Designing a minibinder against a Chloroflexota glucose 1-dehydrogenase

This site on glucose 1-dehydrogenase from Chloroflexota poses a problem of mixed chemistry. Its loops and helices place hydrophobic side chains beside hydroxyl groups, exposed backbone and charges of both signs, so a binder has to cover nonpolar surface without leaving polar groups stranded. The starting design was a 91-residue minibinder with three helices. All structures and binding effects described here were predicted by computation, and none was measured in a laboratory.

Target sequence: MHIQLGGKTAVVTGAARGIGRAIASALHAAGAQVIIADLDLPAAQQTAAVLGERAMALHVDAANVSSCRQLVADVLSQAGQLDILVNNAAICPIRPIDEVDPAFFDQLIAINLRGPYFLSQAAAQHMRARQTGRIINISSVGGKTGGTAQISVYAATKAALFSVTKSFAKYLAPYGTVNTIAPGPSHTDLTADWDDPALLEQMRQTVPLQRLGTPQDYAGAAVFLASDQAGYITGATLDVNGGIRMD

Starting binder sequence: SSRRRKLMLLYSGEATPEERLILMFMQQFDEVYQNFMEDGDTSEEDREIVEELHDQFEQVLREAAESDDLEESLEKMKEILRKLLEIYLRR

Here is the predicted structure of the unmutated complex.
Amino acid sequence: MHIQLGGKTAVVTGAARGIGRAIASALHAAGAQVIIADLDLPAAQQTAAVLGERAMALHVDAANVSSCRQLVADVLSQAGQLDILVNNAAICPIRPIDEVDPAFFDQLIAINLRGPYFLSQAAAQHMRARQTGRIINISSVGGKTGGTAQISVYAATKAALFSVTKSFAKYLAPYGTVNTIAPGPSHTDLTADWDDPALLEQMRQTVPLQRLGTPQDYAGAAVFLASDQAGYITGATLDVNGGIRMD
Amino acid sequence: SSRRRKLMLLYSGEATPEERLILMFMQQFDEVYQNFMEDGDTSEEDREIVEELHDQFEQVLREAAESDDLEESLEKMKEILRKLLEIYLRR
């Protein structure tokens, strides 16, 4: 099956690098116009330049609601429509539970939860008016497990996206869908310089599919969820983890 | 405190290679640990060993959050993870 996204406009946040870049690249390869949205505008511009035609970069600070709203407004002004929103921007700082203070807590809420919420609100209002749309939230296995005690707030923000997904799925229905991807362990750029092949092999053996994930694994799931072929999937969480966790 | 580790930032993919390794090790440890704790066939002896490894891993993460040099933390994390995976894979 060949997924075609020609004529669609996609915004991916946190897309200058990593999983977000892989998602934006895969949407672009499927024919979409893509906006590389990132706090680091120069890096986003470099990523957009590599993709070339039908790619552009825009600034967004997920911690700032006005910036999130401006991103959607800029997409509509410059691209004319917004069909696919991928909420990928997030931070994962380490802080022991007994050292979490309100400022640290508020920062994670602002970036990982409030940003995606208000991006989705603005995007979904447009998508409802156009009677078409896709919102894809990038969560984490930590949202399902609570993570280690050192990432408790991060894990909470990622778990909250499961509920945000369901609420926006109801709001966008019947016009479009809203879903979450929960990535598992990923082995990205580090494979080129891996210095402990025995440990790497043990890690691979823990996964039923006998390999760690790559950004491309998550990008494929995102392209599917963005497509017409996923039109009956909404409010769902798709676990993309090679089978290491089965709910 | 001026000794606390600055936040690792995944927002734009700006995490250093060392920070990405820490995230990968955390994810792997957490998934394997949760599978142990959810498995009804795990012996009490193995649960006790795994809980000790979990405590050790959590302590190393706390130390990493306050360190300017992550190399020692990464080596400790590798060793703890190796022990967990050895027990897990023997099941």

Each variant was made from the best design so far, called the reference, and compared with it. Edited positions always belong to the binder.

1. The first edit was A to L at position 65, in helix 2, where alanine rested against the target's I94. Predicted affinity was lower. Leucine also reached the target's P96, but binder E58 and L61 lost contact with target T148, and binder E31 with target R245. The larger side chain may have nudged the binder out of place.

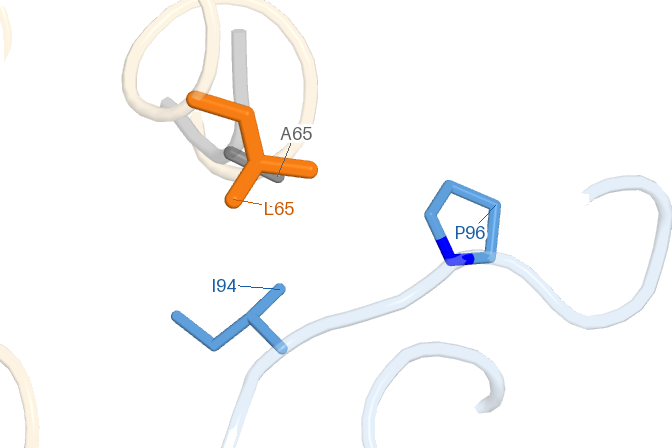
A to L at position 65 near I94 and P96, with the old side chain in gray, the new one in orange and target residues in blue. The close-ups each come from a single predicted structure, whose polar contacts are dashed; the text counts only contacts that most of the models share.

2. This variant combined E to Q at position 14, L to M at 61, R to I at 62 and L to E at 85. On the target, loop residue 14 had sat near the like-charged D40, while residue 61 touched T148 and Q150. Residue 62 met P96 and formed salt bridges with D98 and E99, and residue 85, in helix 3, lay against Q202, M203 and T206. The result was a large predicted loss, with no reliable bound arrangement. Removing salt bridges and putting a charge beside the target's M203 were plausible causes, but neither was isolated.

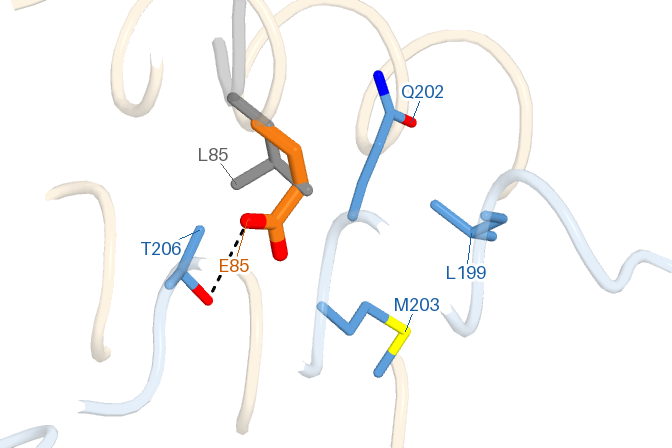
L to E at position 85, with target L199, Q202, M203 and T206.

3. The edit was S to T at loop position 12, whose backbone hydrogen-bonded to the target's R17. Predicted binding was essentially unchanged, and the edit was not kept. Threonine instead lay against target A89 and A90 and hydrogen-bonded to the backbone of A90, apparently an even trade.

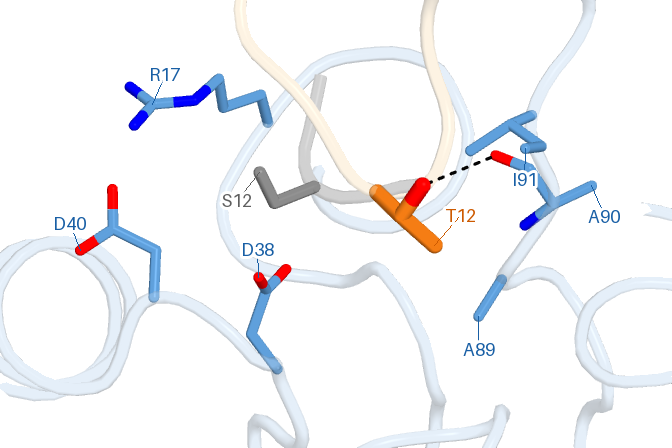
S to T at position 12, with target R17, A89, A90 and their neighbors.

4. The edits were Y to K at loop position 11 and, in helix 1, L to I at 21, D to Q at 30 and E to R at 31. Residue 11 had touched the target's A89 and A90, and residue 21 its L190 and W194. Residue 30 hydrogen-bonded to target T145 and met G147, while residue 31 lay against V141, I244 and R245. The variant was predicted to bind far worse and could not be placed with confidence. The new arginine may have been repelled by the target's R245, though any of the edits could have contributed.

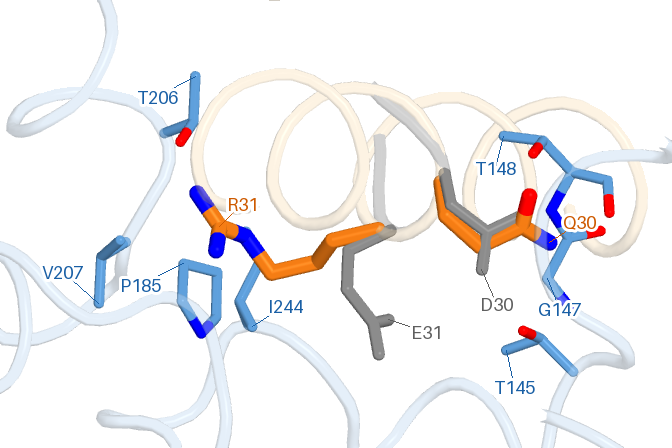
E to R at position 31 and D to Q at 30, laid onto the earlier design's pose, with target residues including T145, G147 and I244.

5. Next came Q to F at position 28, in helix 1. Glutamine had leaned on the target's M203 and hydrogen-bonded to its backbone and to T206. This gave a predicted gain, and the variant became the reference. Phenylalanine nestled among target P185, M203, T206, V207 and I244. Filling this largely nonpolar pocket probably outweighed the lost hydrogen bonds, including one between binder S12 and target R17.

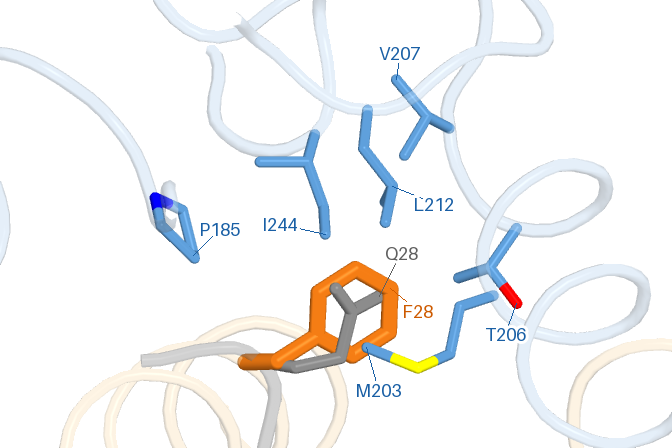
Q to F at position 28, with target P185, M203, T206, V207, L212 and I244.

6. S to T at position 12 was tried on the new reference, where serine only grazed the target's R17. The prediction showed no real difference, so the reference stayed. Threonine now touched target I91, while binder K78 lost its salt bridge to target D195. Its differing contacts in the two backgrounds suggested a loosely positioned loop.

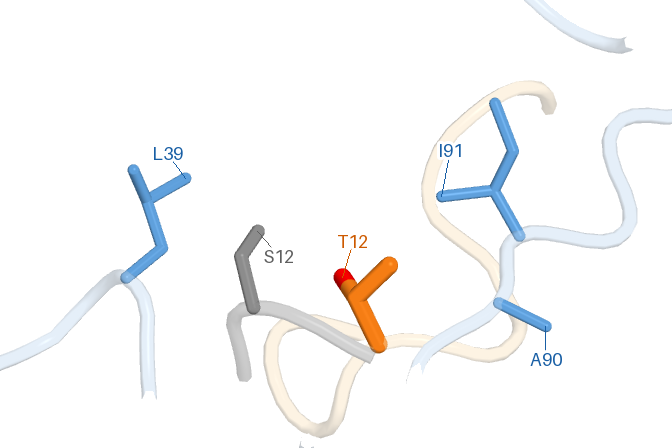
S to T at position 12, with target L39, A90 and I91.

7. The edit was L to Y at position 61, in helix 2, where leucine contacted the target's T148 and Q150. This variant came out behind in the prediction. Tyrosine kept only Q150. Binder M26 also lost target T148, and binder E58 lost a hydrogen bond to Q150. Although binder D30 picked up T148, the ring was probably too bulky for this stretch of target loop.

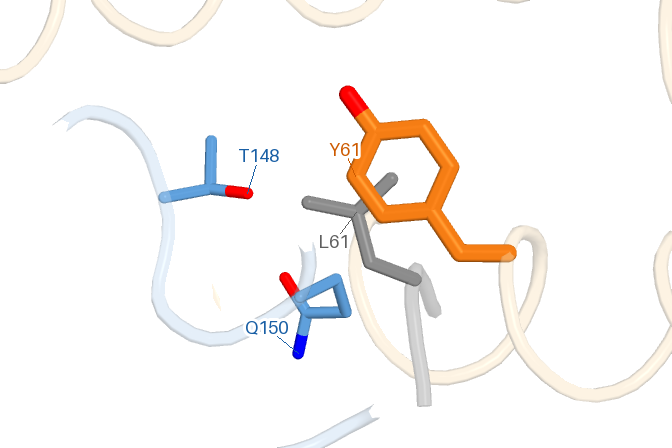
L to Y at position 61, with target T148 and Q150.

8. This variant carried M to L at position 24, Q to Y at 34, R to L at 62 and R to K at 82. On the target, residue 24 had touched W194 and M203, and residue 34 T145. Residue 62 met P96 and paired with D98, and residue 82 met L199 and paired with D196. Predicted affinity stayed about level, and none of the edits was kept. Residue 24 added target P185 and L212, residue 34 added R245, and residue 82 held its contacts and gained a backbone hydrogen bond to Q202. Residue 62 exchanged its salt bridge for contact with Q150. That bridge therefore seemed dispensable, although gains and losses may have cancelled.

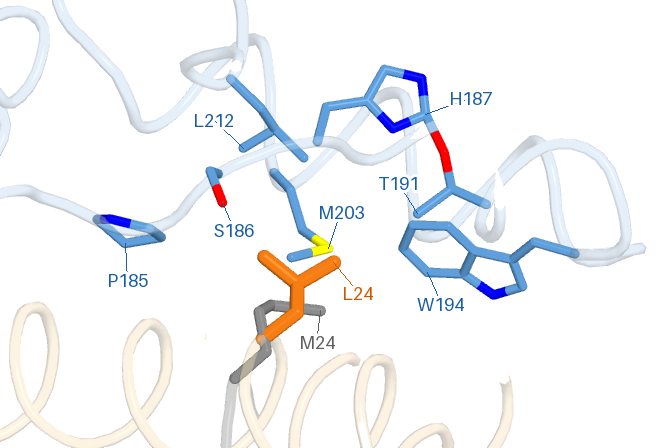
M to L at position 24, with target residues including P185, W194, M203 and L212.

9. The edits were L to F at position 10, F to P at 25, F to A at 28 and R to E at 82. Residue 10 had brushed the target's I91 and C92, and residue 25 lay against its W194, L199 and M203. Residue 28 filled the pocket around target P185 and V207, and residue 82 touched L199 and paired with D196. Predicted binding was greatly reduced, and no trustworthy complex emerged. Proline could have disrupted helix 1, alanine could have left the pocket empty, and glutamate could have repelled target D196. Their shares could not be separated.

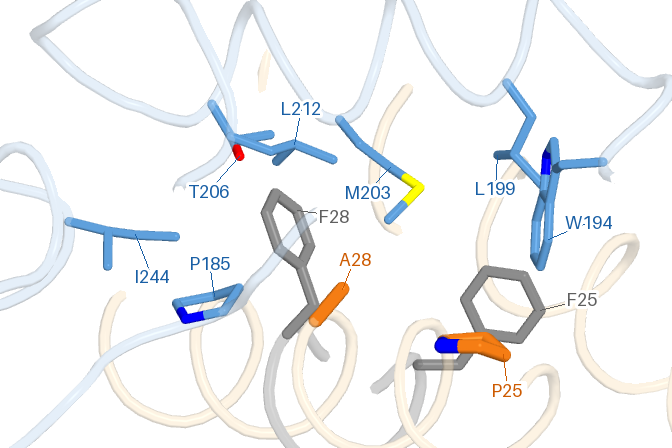
F to A at position 28 and F to P at 25, with target residues including P185, W194, L199 and M203.

10. The edit was R to K at position 20, in helix 1, which had only a glancing contact with the target's T188. Predicted binding was about the same, and arginine stayed. Lysine skimmed target T188 and L190, and binder Y11 gained a backbone hydrogen bond to target A90. Keeping the charge at a marginal contact probably altered little.

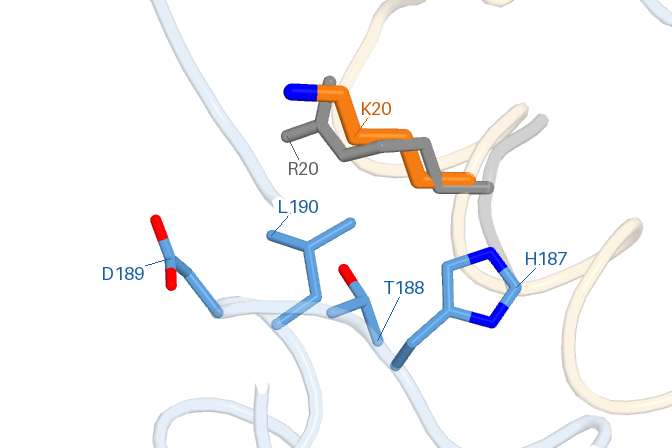
R to K at position 20, with target H187, T188, D189 and L190.

11. In helix 3, Y to L at position 88 replaced a ring that rested on the target's T206. The variant came out level in the prediction and was set aside. Leucine made no lasting contact with the target. Binder L89 took up T206, while binder F25 and F28 lost some packing. The tyrosine thus appeared replaceable.

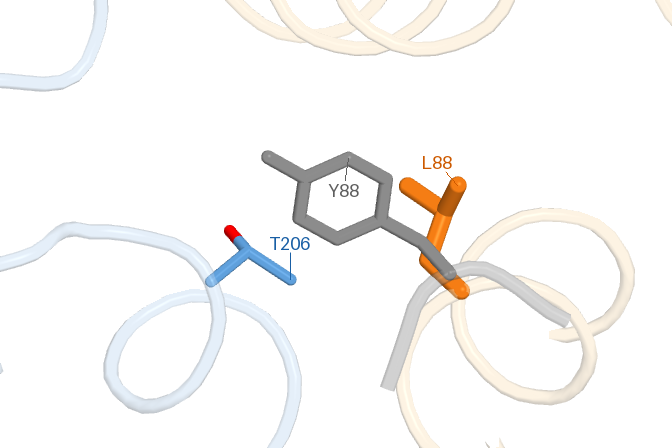
Y to L at position 88, with target T206.

12. This variant combined Y to N at position 11, S to T at 12, F to Y at 25 and Q to E at 27. On the target, residue 11 had touched A90, residue 12 grazed R17, residue 25 met W194, L199 and M203, and residue 27 met P185. Predicted affinity was higher, and all four edits entered the reference. Binder E27 hydrogen-bonded to target S140 and touched V141 and P185, while residues 11 and 12 made only faint contacts. Binder M24 and Y25 gave up target W194, which binder P17 and E18 now covered. The new hydrogen bond and this repacking may have helped, but no edit could be credited alone. Threonine at 12 had been neutral by itself twice.

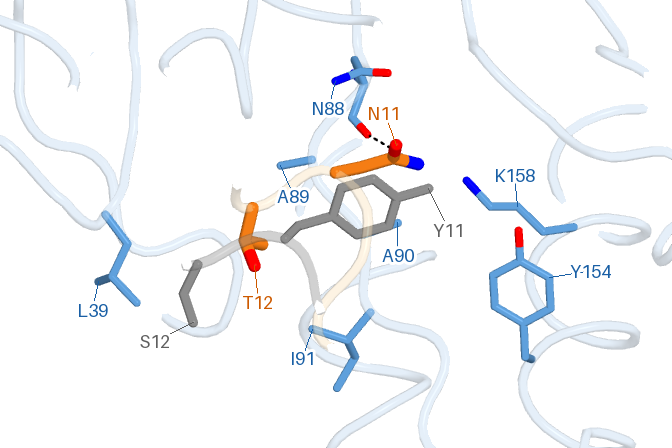
Y to N at position 11 and S to T at 12, with target residues including N88, A90, I91 and K158.

13. The edit was M to F at loop position 8, where methionine lay against the target's I94. There was no clear predicted gain or loss, and methionine was retained. The ring only brushed target I91, C92 and P93, while binder E38 regained a salt bridge to target R245 that had lapsed in variant 12. The extra bulk apparently found no pocket.

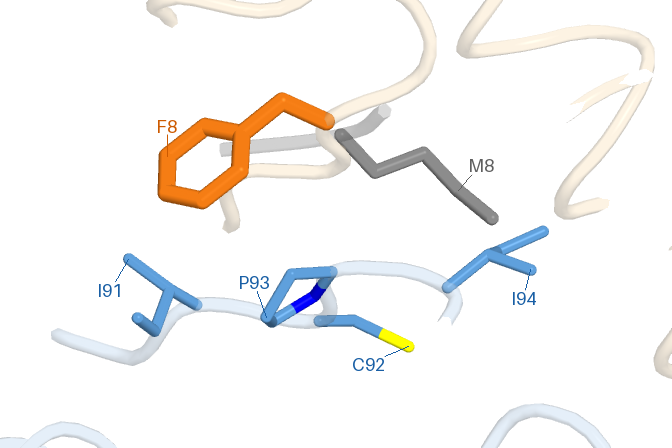
M to F at position 8, with target I91, C92, P93 and I94.

14. Next door, L to M at position 7 changed another residue touching the target's I94. Predicted affinity hardly moved, so the reference stood. Methionine made only light contact with target P93, and binder R4 approached the like-charged target R95. This part of the binder's loop seemed to contribute little.

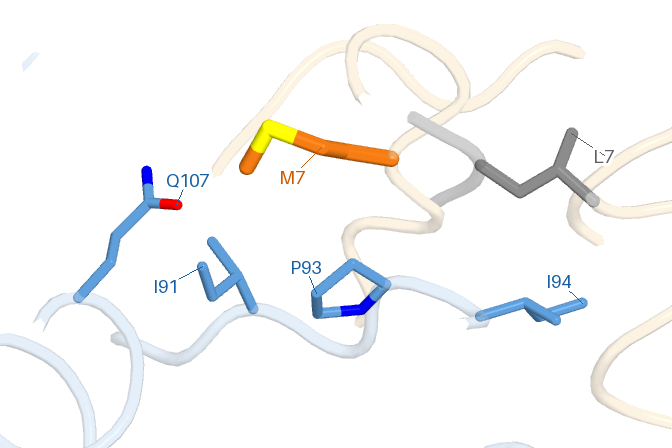
L to M at position 7, with target I91, P93, I94 and Q107.

15. The edit was E to V at position 31, in helix 1. Glutamate had lain against the target's V141, I244 and R245, forming a salt bridge with the arginine. Predicted binding was improved, and the variant became the reference. Valine kept the same neighbors, while target R245 gained a hydrogen bond from binder N35 and a salt bridge with binder E38. A small nonpolar group probably suited target V141 and I244 better than a carboxylate, and the arginine still had polar partners.

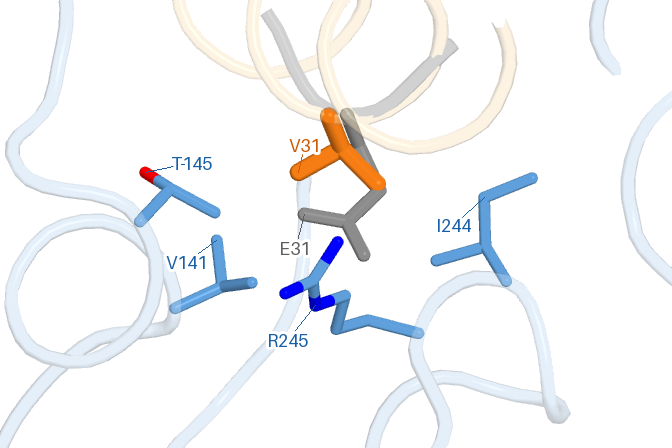
E to V at position 31, with target V141, T145, I244 and R245.

16. M to L at position 24 was tested alone, with methionine now touching the target's S186, H187 and M203. The variant was predicted to bind about as well and was not adopted. Leucine kept H187 and M203 and exchanged S186 for target P185 and L212, while binder E14 paired with target R17. As in variant 8, either hydrophobic side chain seemed to fit.

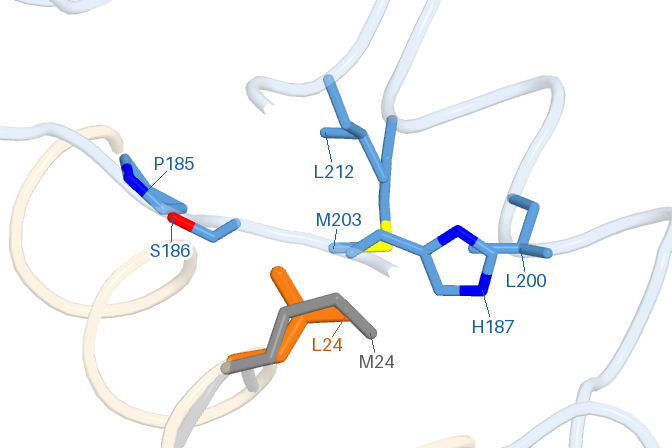
M to L at position 24, with target residues including P185, H187, M203 and L212.

The best design overall was variant 15, which had a confidently modelled interface and was predicted to bind far better than the start. It carried Q to F at position 28, E to V at 31 and the four edits of variant 12.

Final binder sequence: SSRRRKLMLLNTGEATPEERLILMYMEFFDVVYQNFMEDGDTSEEDREIVEELHDQFEQVLREAAESDDLEESLEKMKEILRKLLEIYLRR

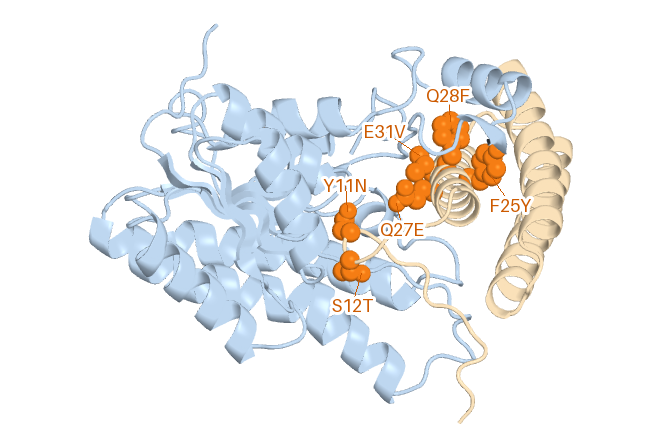
The final complex, with the target in pale blue, the binder in pale orange and side chains that differ from the start as orange spheres.

For this target, the predictions favored an interface built around helix 1. The clearest preferences were an aromatic ring at binder position 28, in the pocket lined by target P185, M203 and V207, and a small hydrophobic residue at 31, against target V141 and I244. Binder M24, Y25, L81 and L85 surrounded target M203, with leucine serving equally at 24. Polar contacts completed the modelled interface: binder E27 with target S140, D30 with T145, E58 with Q150, and N35 and E38 with R245. These polar residues were not tested singly.

The predictions also favored leucine over tyrosine at 61 and alanine over leucine at 65, arguing against extra bulk on that face of helix 2. Single substitutions at 7, 8, 12, 20 and 88 offered no predicted benefit. Proline within helix 1, a charge at 85, and like charges facing target R245 or D196 appeared only in combined variants with large predicted losses, so the case for avoiding them rested partly on general chemistry.